Engineer: The target is an ATP-cone domain-containing protein, with this sequence: MPGRAAAERIRKAIALVNEVADGAGDEEITPTEIAEAIRDCLELKEIEQGSNVRKYLGEALDAVSDGMPADFVAMTLYAALGALGESRPEL

The starting minibinder is: MSDEEVLKMTEKNVERIEKTHKSLKTKKKMLKFLYSLLEDMKDPEIKKKTRKEIEKLERKIEKMQ

All structures and binding effects here are computed predictions, not measurements.

What would you expect from F33L/S36Y in the binder?

Analyst: Much weaker binding is predicted. Binder F33 lies against target Y56, F72, M75, T76 and A79, and the smaller leucine no longer reaches A79. Tyrosine at binder position 36 trades serine's hydrogen bond to target K55 for packing against K55, Y56 and E59. The lost ring or the lost bond could be responsible. The starting design remains the parent sequence, the best so far, on which mutants are built.

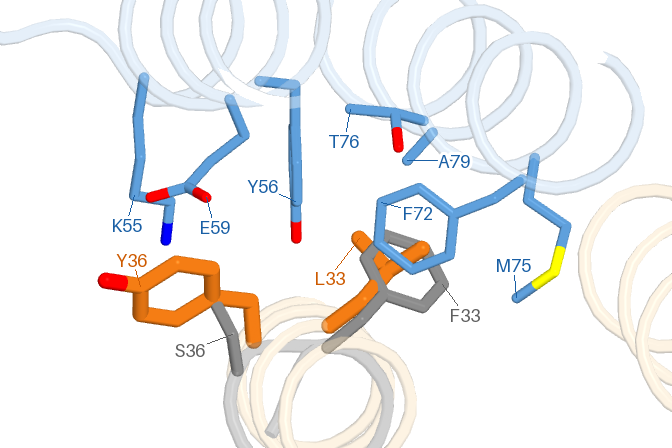
F33L/S36Y near target K55, Y56, F72 and A79, with old side chains gray, new ones orange and target residues blue. Here and below, any dashes link polar atoms that lie close in one sampled model; the text follows the consensus of the predictions, so the two can differ.

Engineer: Would I17T/M30I be expected to bind less well than the parent sequence?

Analyst: No, it is expected to bind better. Binder I17 rests on target D71 and F72, whereas the smaller, polar threonine touches P69 and hydrogen-bonds to the backbone of F72. Binder position 30 stays against target F72, now with a less flexible side chain. Either change might supply the gain, and both are carried forward.

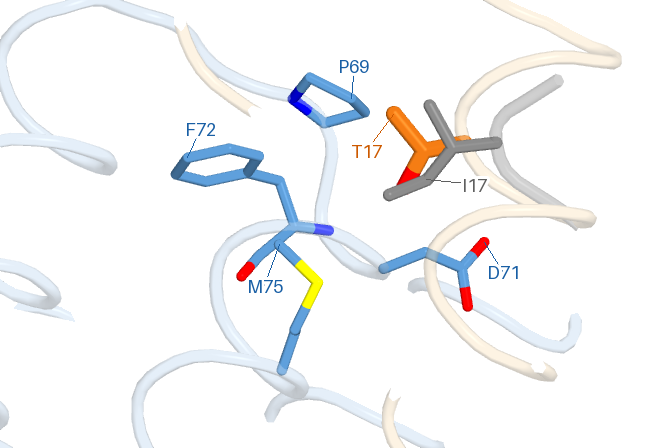
I17T beside target P69, D71, F72 and M75.

Engineer: Does N13V/F33T strengthen or weaken the modelled complex?

Analyst: It is predicted to weaken it greatly. In the parent sequence, binder N13 and F33 both meet target M75, and F33 also covers Y56, T76 and A79. The mutant cannot be placed reliably, so its contacts are unknown. Threonine is plausibly too small to replace the ring, though N13V may contribute.

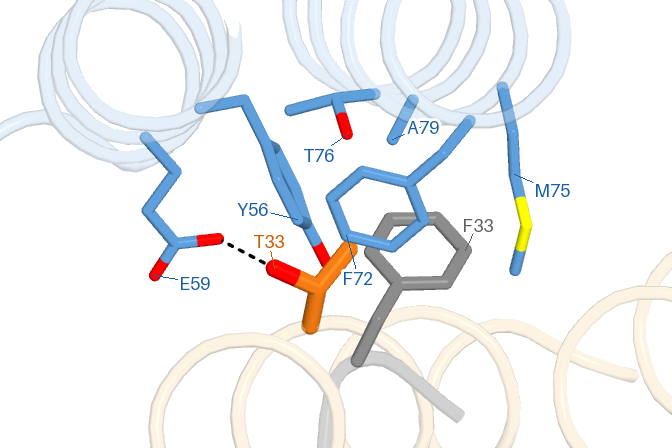
F33T with target Y56, M75, T76 and A79.

Engineer: Predict the consequence of N13V/T17E for target engagement.

Analyst: Much weaker engagement is predicted, with the binder shifting. Its residue 13 moves from target M75 to D71, while its new E17 loses the bond to the target's F72 backbone and only grazes P69. A glutamate near the acidic target D71 could be unfavorable, but its effect cannot be separated from valine's.

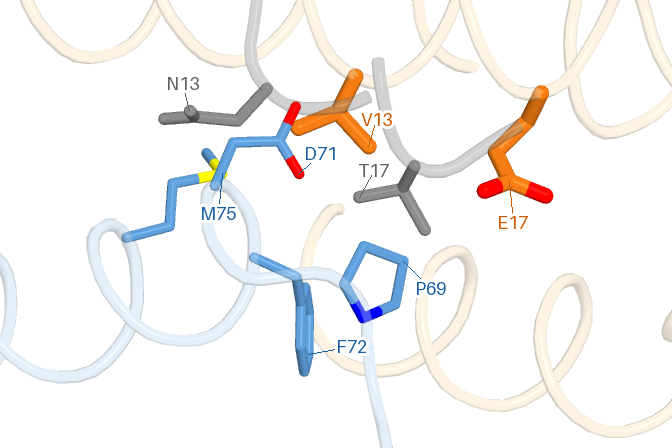
N13V/T17E near target P69, D71, F72 and M75, with the old binder laid onto the new pose.

Engineer: Is R16Y/H21V predicted to bind less well than the parent sequence?

Analyst: Yes, far less well in the prediction. Binder R16 forms salt bridges with target D22 and D71 and a hydrogen bond to the backbone of target A21. The uncharged tyrosine merely leans on D71. In the binder's loop, valine gives up H21's contact with target P69. Both losses may help explain why the binder changes position.

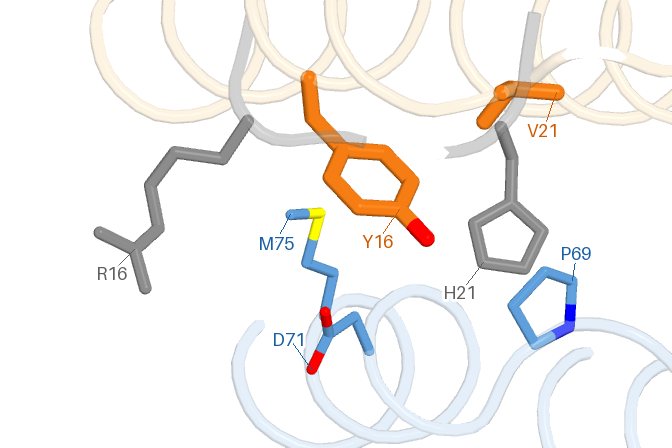
R16Y/H21V near target P69, D71 and M75, with the old binder overlaid on the new pose.

Engineer: What would you expect if the binder carried F33P/D40S?

Analyst: Far weaker binding is predicted, with no dependable bound arrangement. Proline removes the ring that covers target Y56, M75, T76 and A79, and it tends to disrupt helices. Serine lacks the charge that binder D40 uses to pair with target K55, and may be too short to keep its hydrogen bond to target Y56.

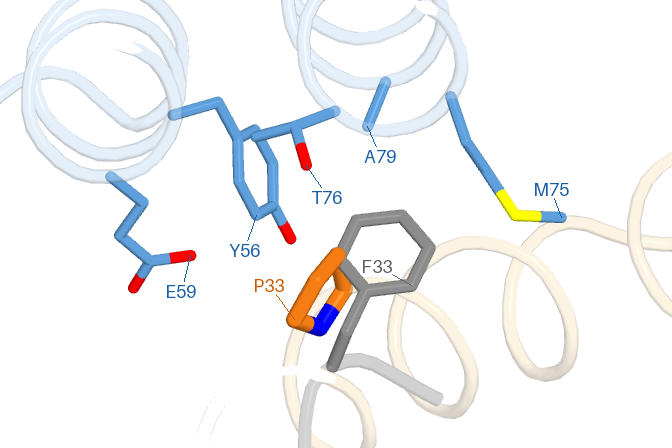
F33P with target Y56, M75, T76 and A79.

Engineer: Would M9Q/K25Y be expected to bind less well?

Analyst: No, better binding is predicted. Binder K25 has no stable partner, whereas tyrosine lies against target D66 and hydrogen-bonds to it. Glutamine at binder position 9 keeps methionine's contact with target Y78, and binder N13 gains packing and a hydrogen bond with target D71. The new hold on D66 is a plausible cause, though not an isolated one. Both mutations join the parent sequence.

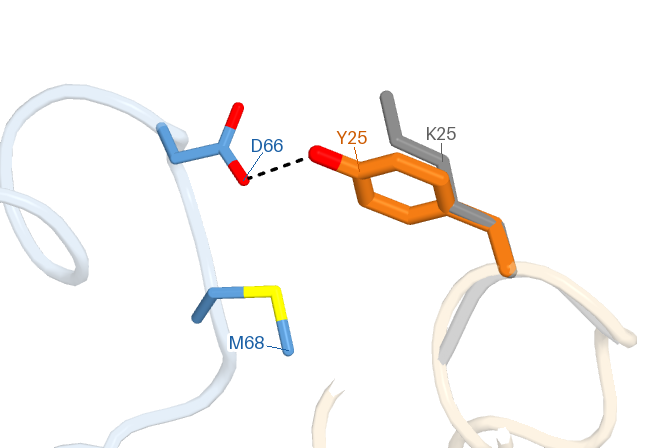
K25Y beside target D66 and M68.

Engineer: Does T20V/K56E strengthen or weaken the computed complex?

Analyst: It is predicted to do neither. Binder V20 reaches target P69, which T20 does not steadily touch, and binder T17 settles there too. However, binder V14 leaves target M75, so the changes may offset each other. Binder position 56, on the third helix, stays out of the interface. Neither mutation is kept.

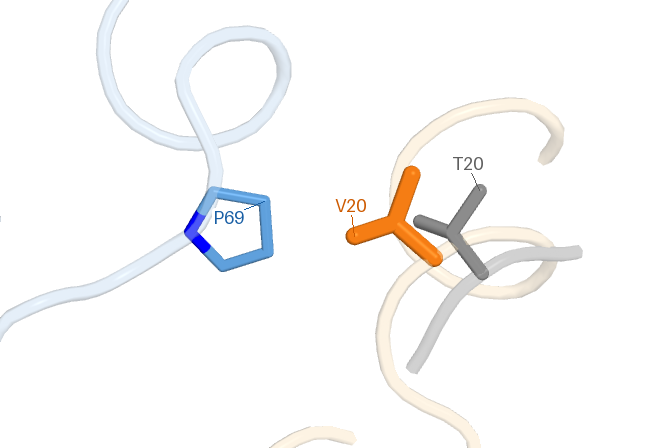
T20V beside target P69.

Engineer: Predict how T20V/T26V affects engagement.

Analyst: Essentially no change is expected. Binder T26 only brushes target M68, and the nonpolar valine sits more fully against it. This time binder V20 finds no lasting contact, suggesting that its reach to target P69 is marginal. The parent sequence stays as it is.

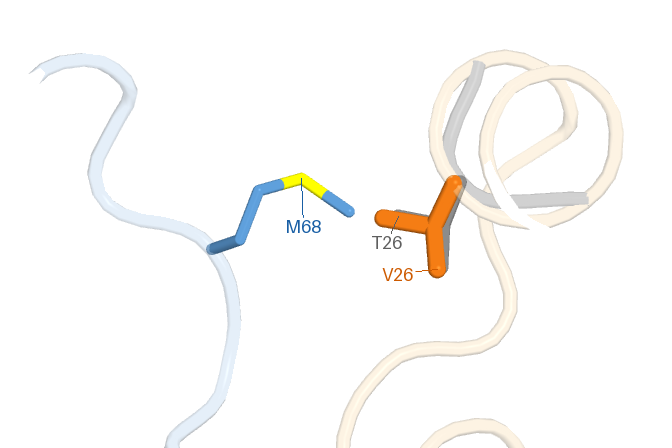
T26V beside target M68.

Engineer: Is K29R/K63A expected to bind less well than the parent sequence?

Analyst: No, it is predicted to bind about as well. At binder position 29, arginine does what lysine does, forming a salt bridge with target D66 while lying along M68 and F72. Both offer a long chain with a positive tip. Binder position 63 has no regular target contact before or after. The mutant is not adopted.

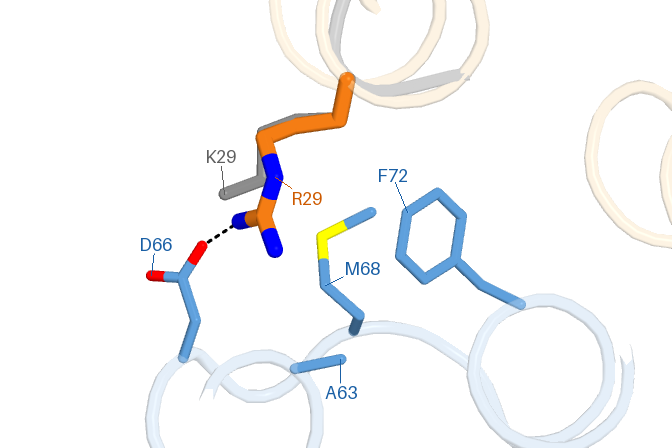
K29R with target A63, D66, M68 and F72.

Engineer: What would you expect from K29R/E45K?

Analyst: Roughly unchanged binding is expected. Arginine again preserves the contacts with target D66, M68 and F72, and the charge reversal at binder position 45 lies outside the interface. Binder V14 and Y25 lose their packing on target M75 and D66, respectively, at no evident net cost. The parent sequence is retained.

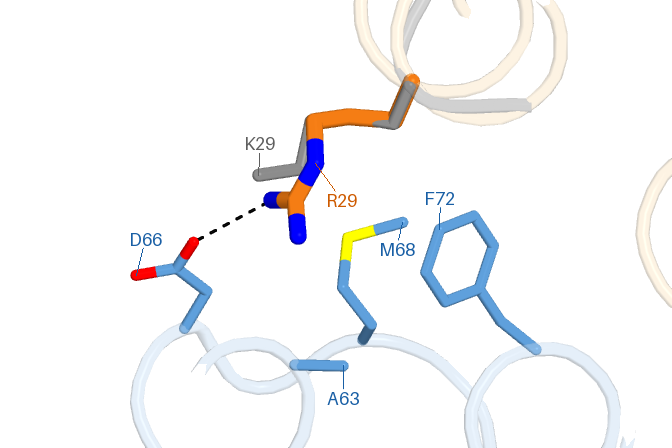
K29R beside target D66, M68 and F72.

Engineer: Would S2R/T10W be expected to bind less well?

Analyst: Yes, much weaker binding is predicted. Binder T10 just skims target M75, while tryptophan presses against both M75 and Y78. Arginine loses binder S2's faint contact with target E86. The binder also shifts, and its M1 comes off target Y78 and L81. The bulky ring may gain its local contacts by displacing a better overall fit.

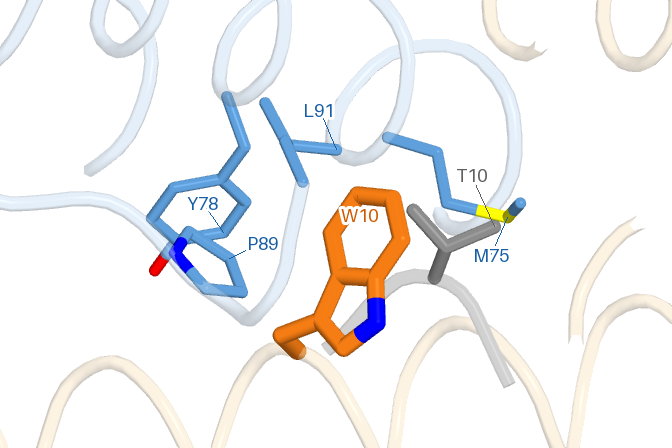
T10W near target M75 and Y78, with the old binder superimposed on the new pose.

Engineer: Does T17F/Y25P strengthen or weaken the predicted complex?

Analyst: It weakens the modelled complex severely, leaving no trustworthy placement. The mutations remove the side chains that hydrogen-bond to the target's F72 backbone and to its D66. Phenylalanine may crowd binder position 17, and proline may disturb the binder's second helix, but neither idea can be checked against new contacts.

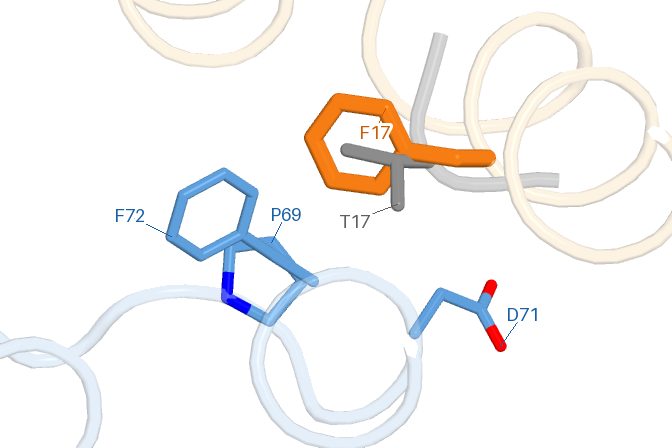
T17F with target P69, D71 and F72.

Engineer: Predict the consequence of R16E/F33K for engagement.

Analyst: Far weaker engagement is predicted, and no convincing complex emerges. Judging from the parent sequence, glutamate would put a negative charge where binder R16 pairs with target D22 and D71. Lysine would bring a charge into the largely nonpolar target patch of Y56, M75, T76 and A79. Either mismatch could be costly.

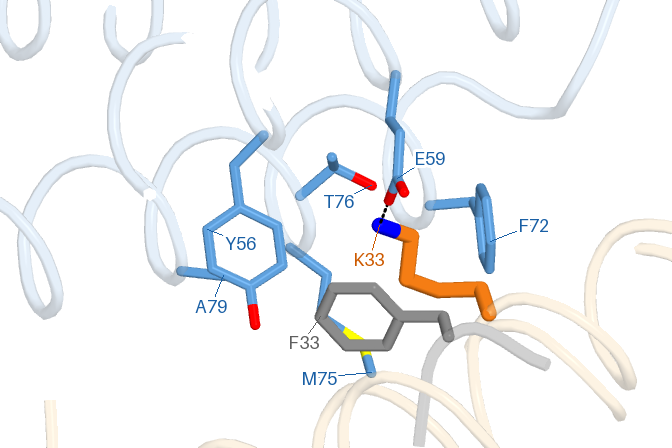
F33K with target Y56, M75, T76 and A79.

Engineer: Is N13Q/S36D predicted to bind less well than the parent sequence?

Analyst: Yes, it is computed to bind less well. The longer glutamine still touches target D71 and M75 but loses binder N13's hydrogen bond to D71. Aspartate keeps binder position 36's backbone hydrogen bond to target Y56, loses the bond to K55, and sits near the negative target E59. Lost bonds and repulsion probably both contribute.

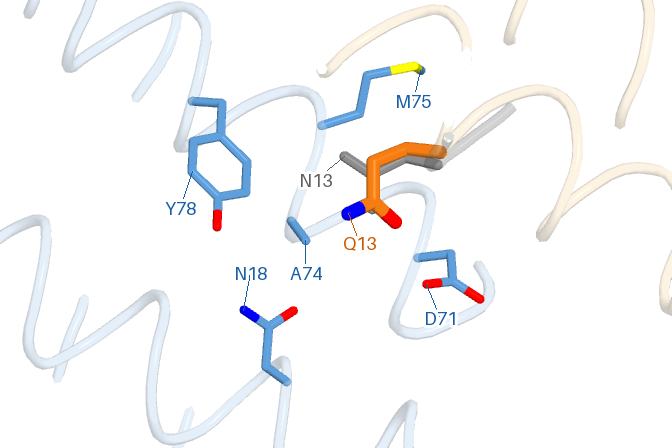
N13Q near target D71, A74 and M75.

Engineer: What would you expect from Q9M/T17I, which restores two starting residues?

Analyst: About the same binding is expected. Methionine contacts target Y78 as glutamine does, and isoleucine exchanges the bond to the target's F72 backbone for packing against D71 and F72. This hints that M30I and K25Y matter more in the earlier gains, although the two reversions could cancel each other. The parent sequence keeps Q9 and T17.

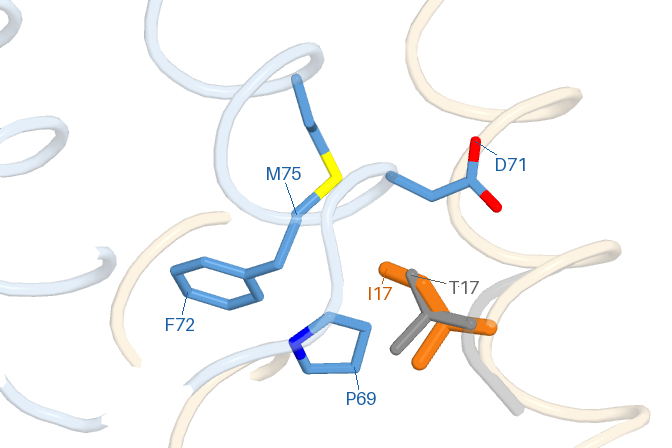
T17I beside target P69, D71, F72 and M75.

Engineer: Would N13V/Y25H be expected to bind less well?

Analyst: Yes, far weaker binding is predicted. Histidine keeps tyrosine's packing and hydrogen bond with target D66. Valine meets target D71, F72 and M75, but its side chain cannot make binder N13's hydrogen bond to D71. The binder moves, and its M1 leaves target Y78 and L81. Every mutant containing N13V fares badly, which casts suspicion on valine, although it never appears alone.

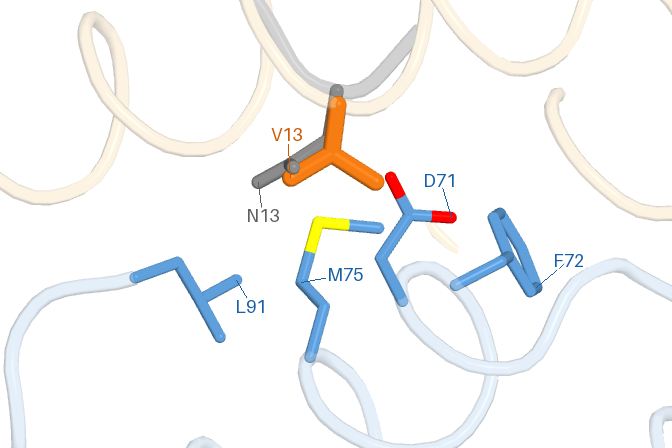
N13V near target D71, F72 and M75, with the old binder laid onto the new pose.

Engineer: Does M1Y/R16N strengthen or weaken the modelled complex?

Analyst: It is predicted to weaken it greatly. Tyrosine retains binder M1's contacts with target Y78 and L81 and adds G82. Asparagine touches and hydrogen-bonds to target D71, but loses arginine's salt bridges to D22 and D71 and its bond to the target's A21 backbone. Losing that long, charged side chain is the likelier cause.

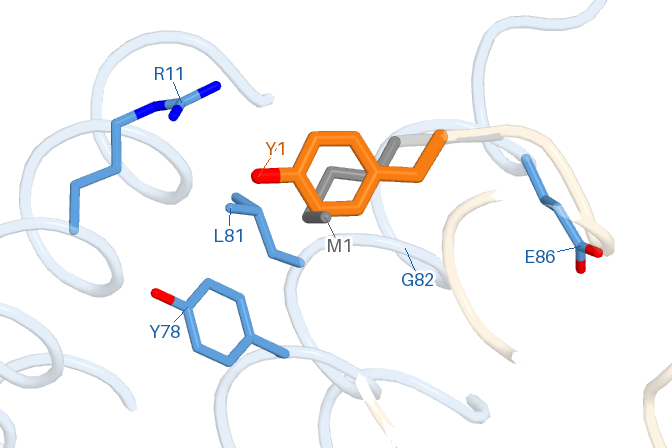
M1Y near target Y78, L81 and G82.

Engineer: Which design is the best overall?

Analyst: The one carrying M9Q/I17T/K25Y/M30I. It is predicted to bind far better than the starting design, and its interface is modelled with confidence. Its sequence is: MSDEEVLKQTEKNVERTEKTHKSLYTKKKILKFLYSLLEDMKDPEIKKKTRKEIEKLERKIEKMQ

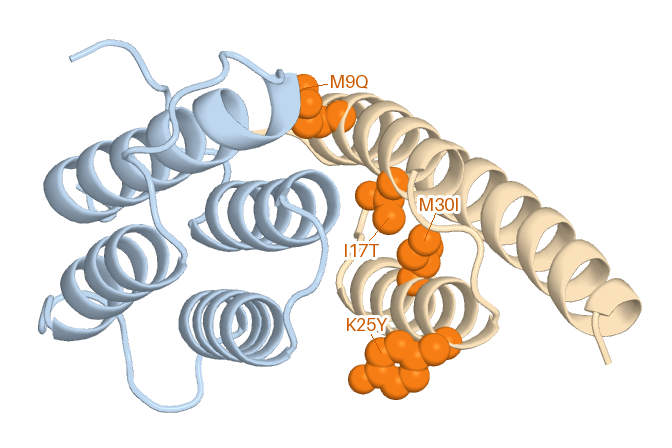
The whole final complex, with the target pale blue, the binder pale orange and the side chains that differ from the start as orange spheres.

Engineer: What does this target want from a binder?

Analyst: Because the mutations come in pairs, individual roles are inferred. The predictions favor a nonpolar center, with binder F33 on target Y56, M75, T76 and A79, supported by binder I30 on target F72 and M75 and binder V14 on M75. Toward the edges, binder M1 covers target Y78 and L81, and binder H21 meets target P69.

Around that center, they favor matched polar partners: binder R16 for target D22 and D71, binder N13 for D71, and binder S36 and D40 for target K55 and Y56. Target D66 is served by tyrosine at binder position 25 and by lysine or arginine at 29. Binder position 17 appears to accept threonine or isoleucine, and position 9 glutamine or methionine. Mutants with changes at binder positions 20 and 26 or on the third helix show little difference.

The predictions argue against replacing binder F33 or R16, against valine at 13, and against prolines in the contacting helices. They also suggest avoiding bulky rings at binder positions 10, 17 and 36, and acidic side chains at 17 and 36, near the target's own acids. Extra local contacts are a poor trade when they come with a shift that costs the binder its established ones.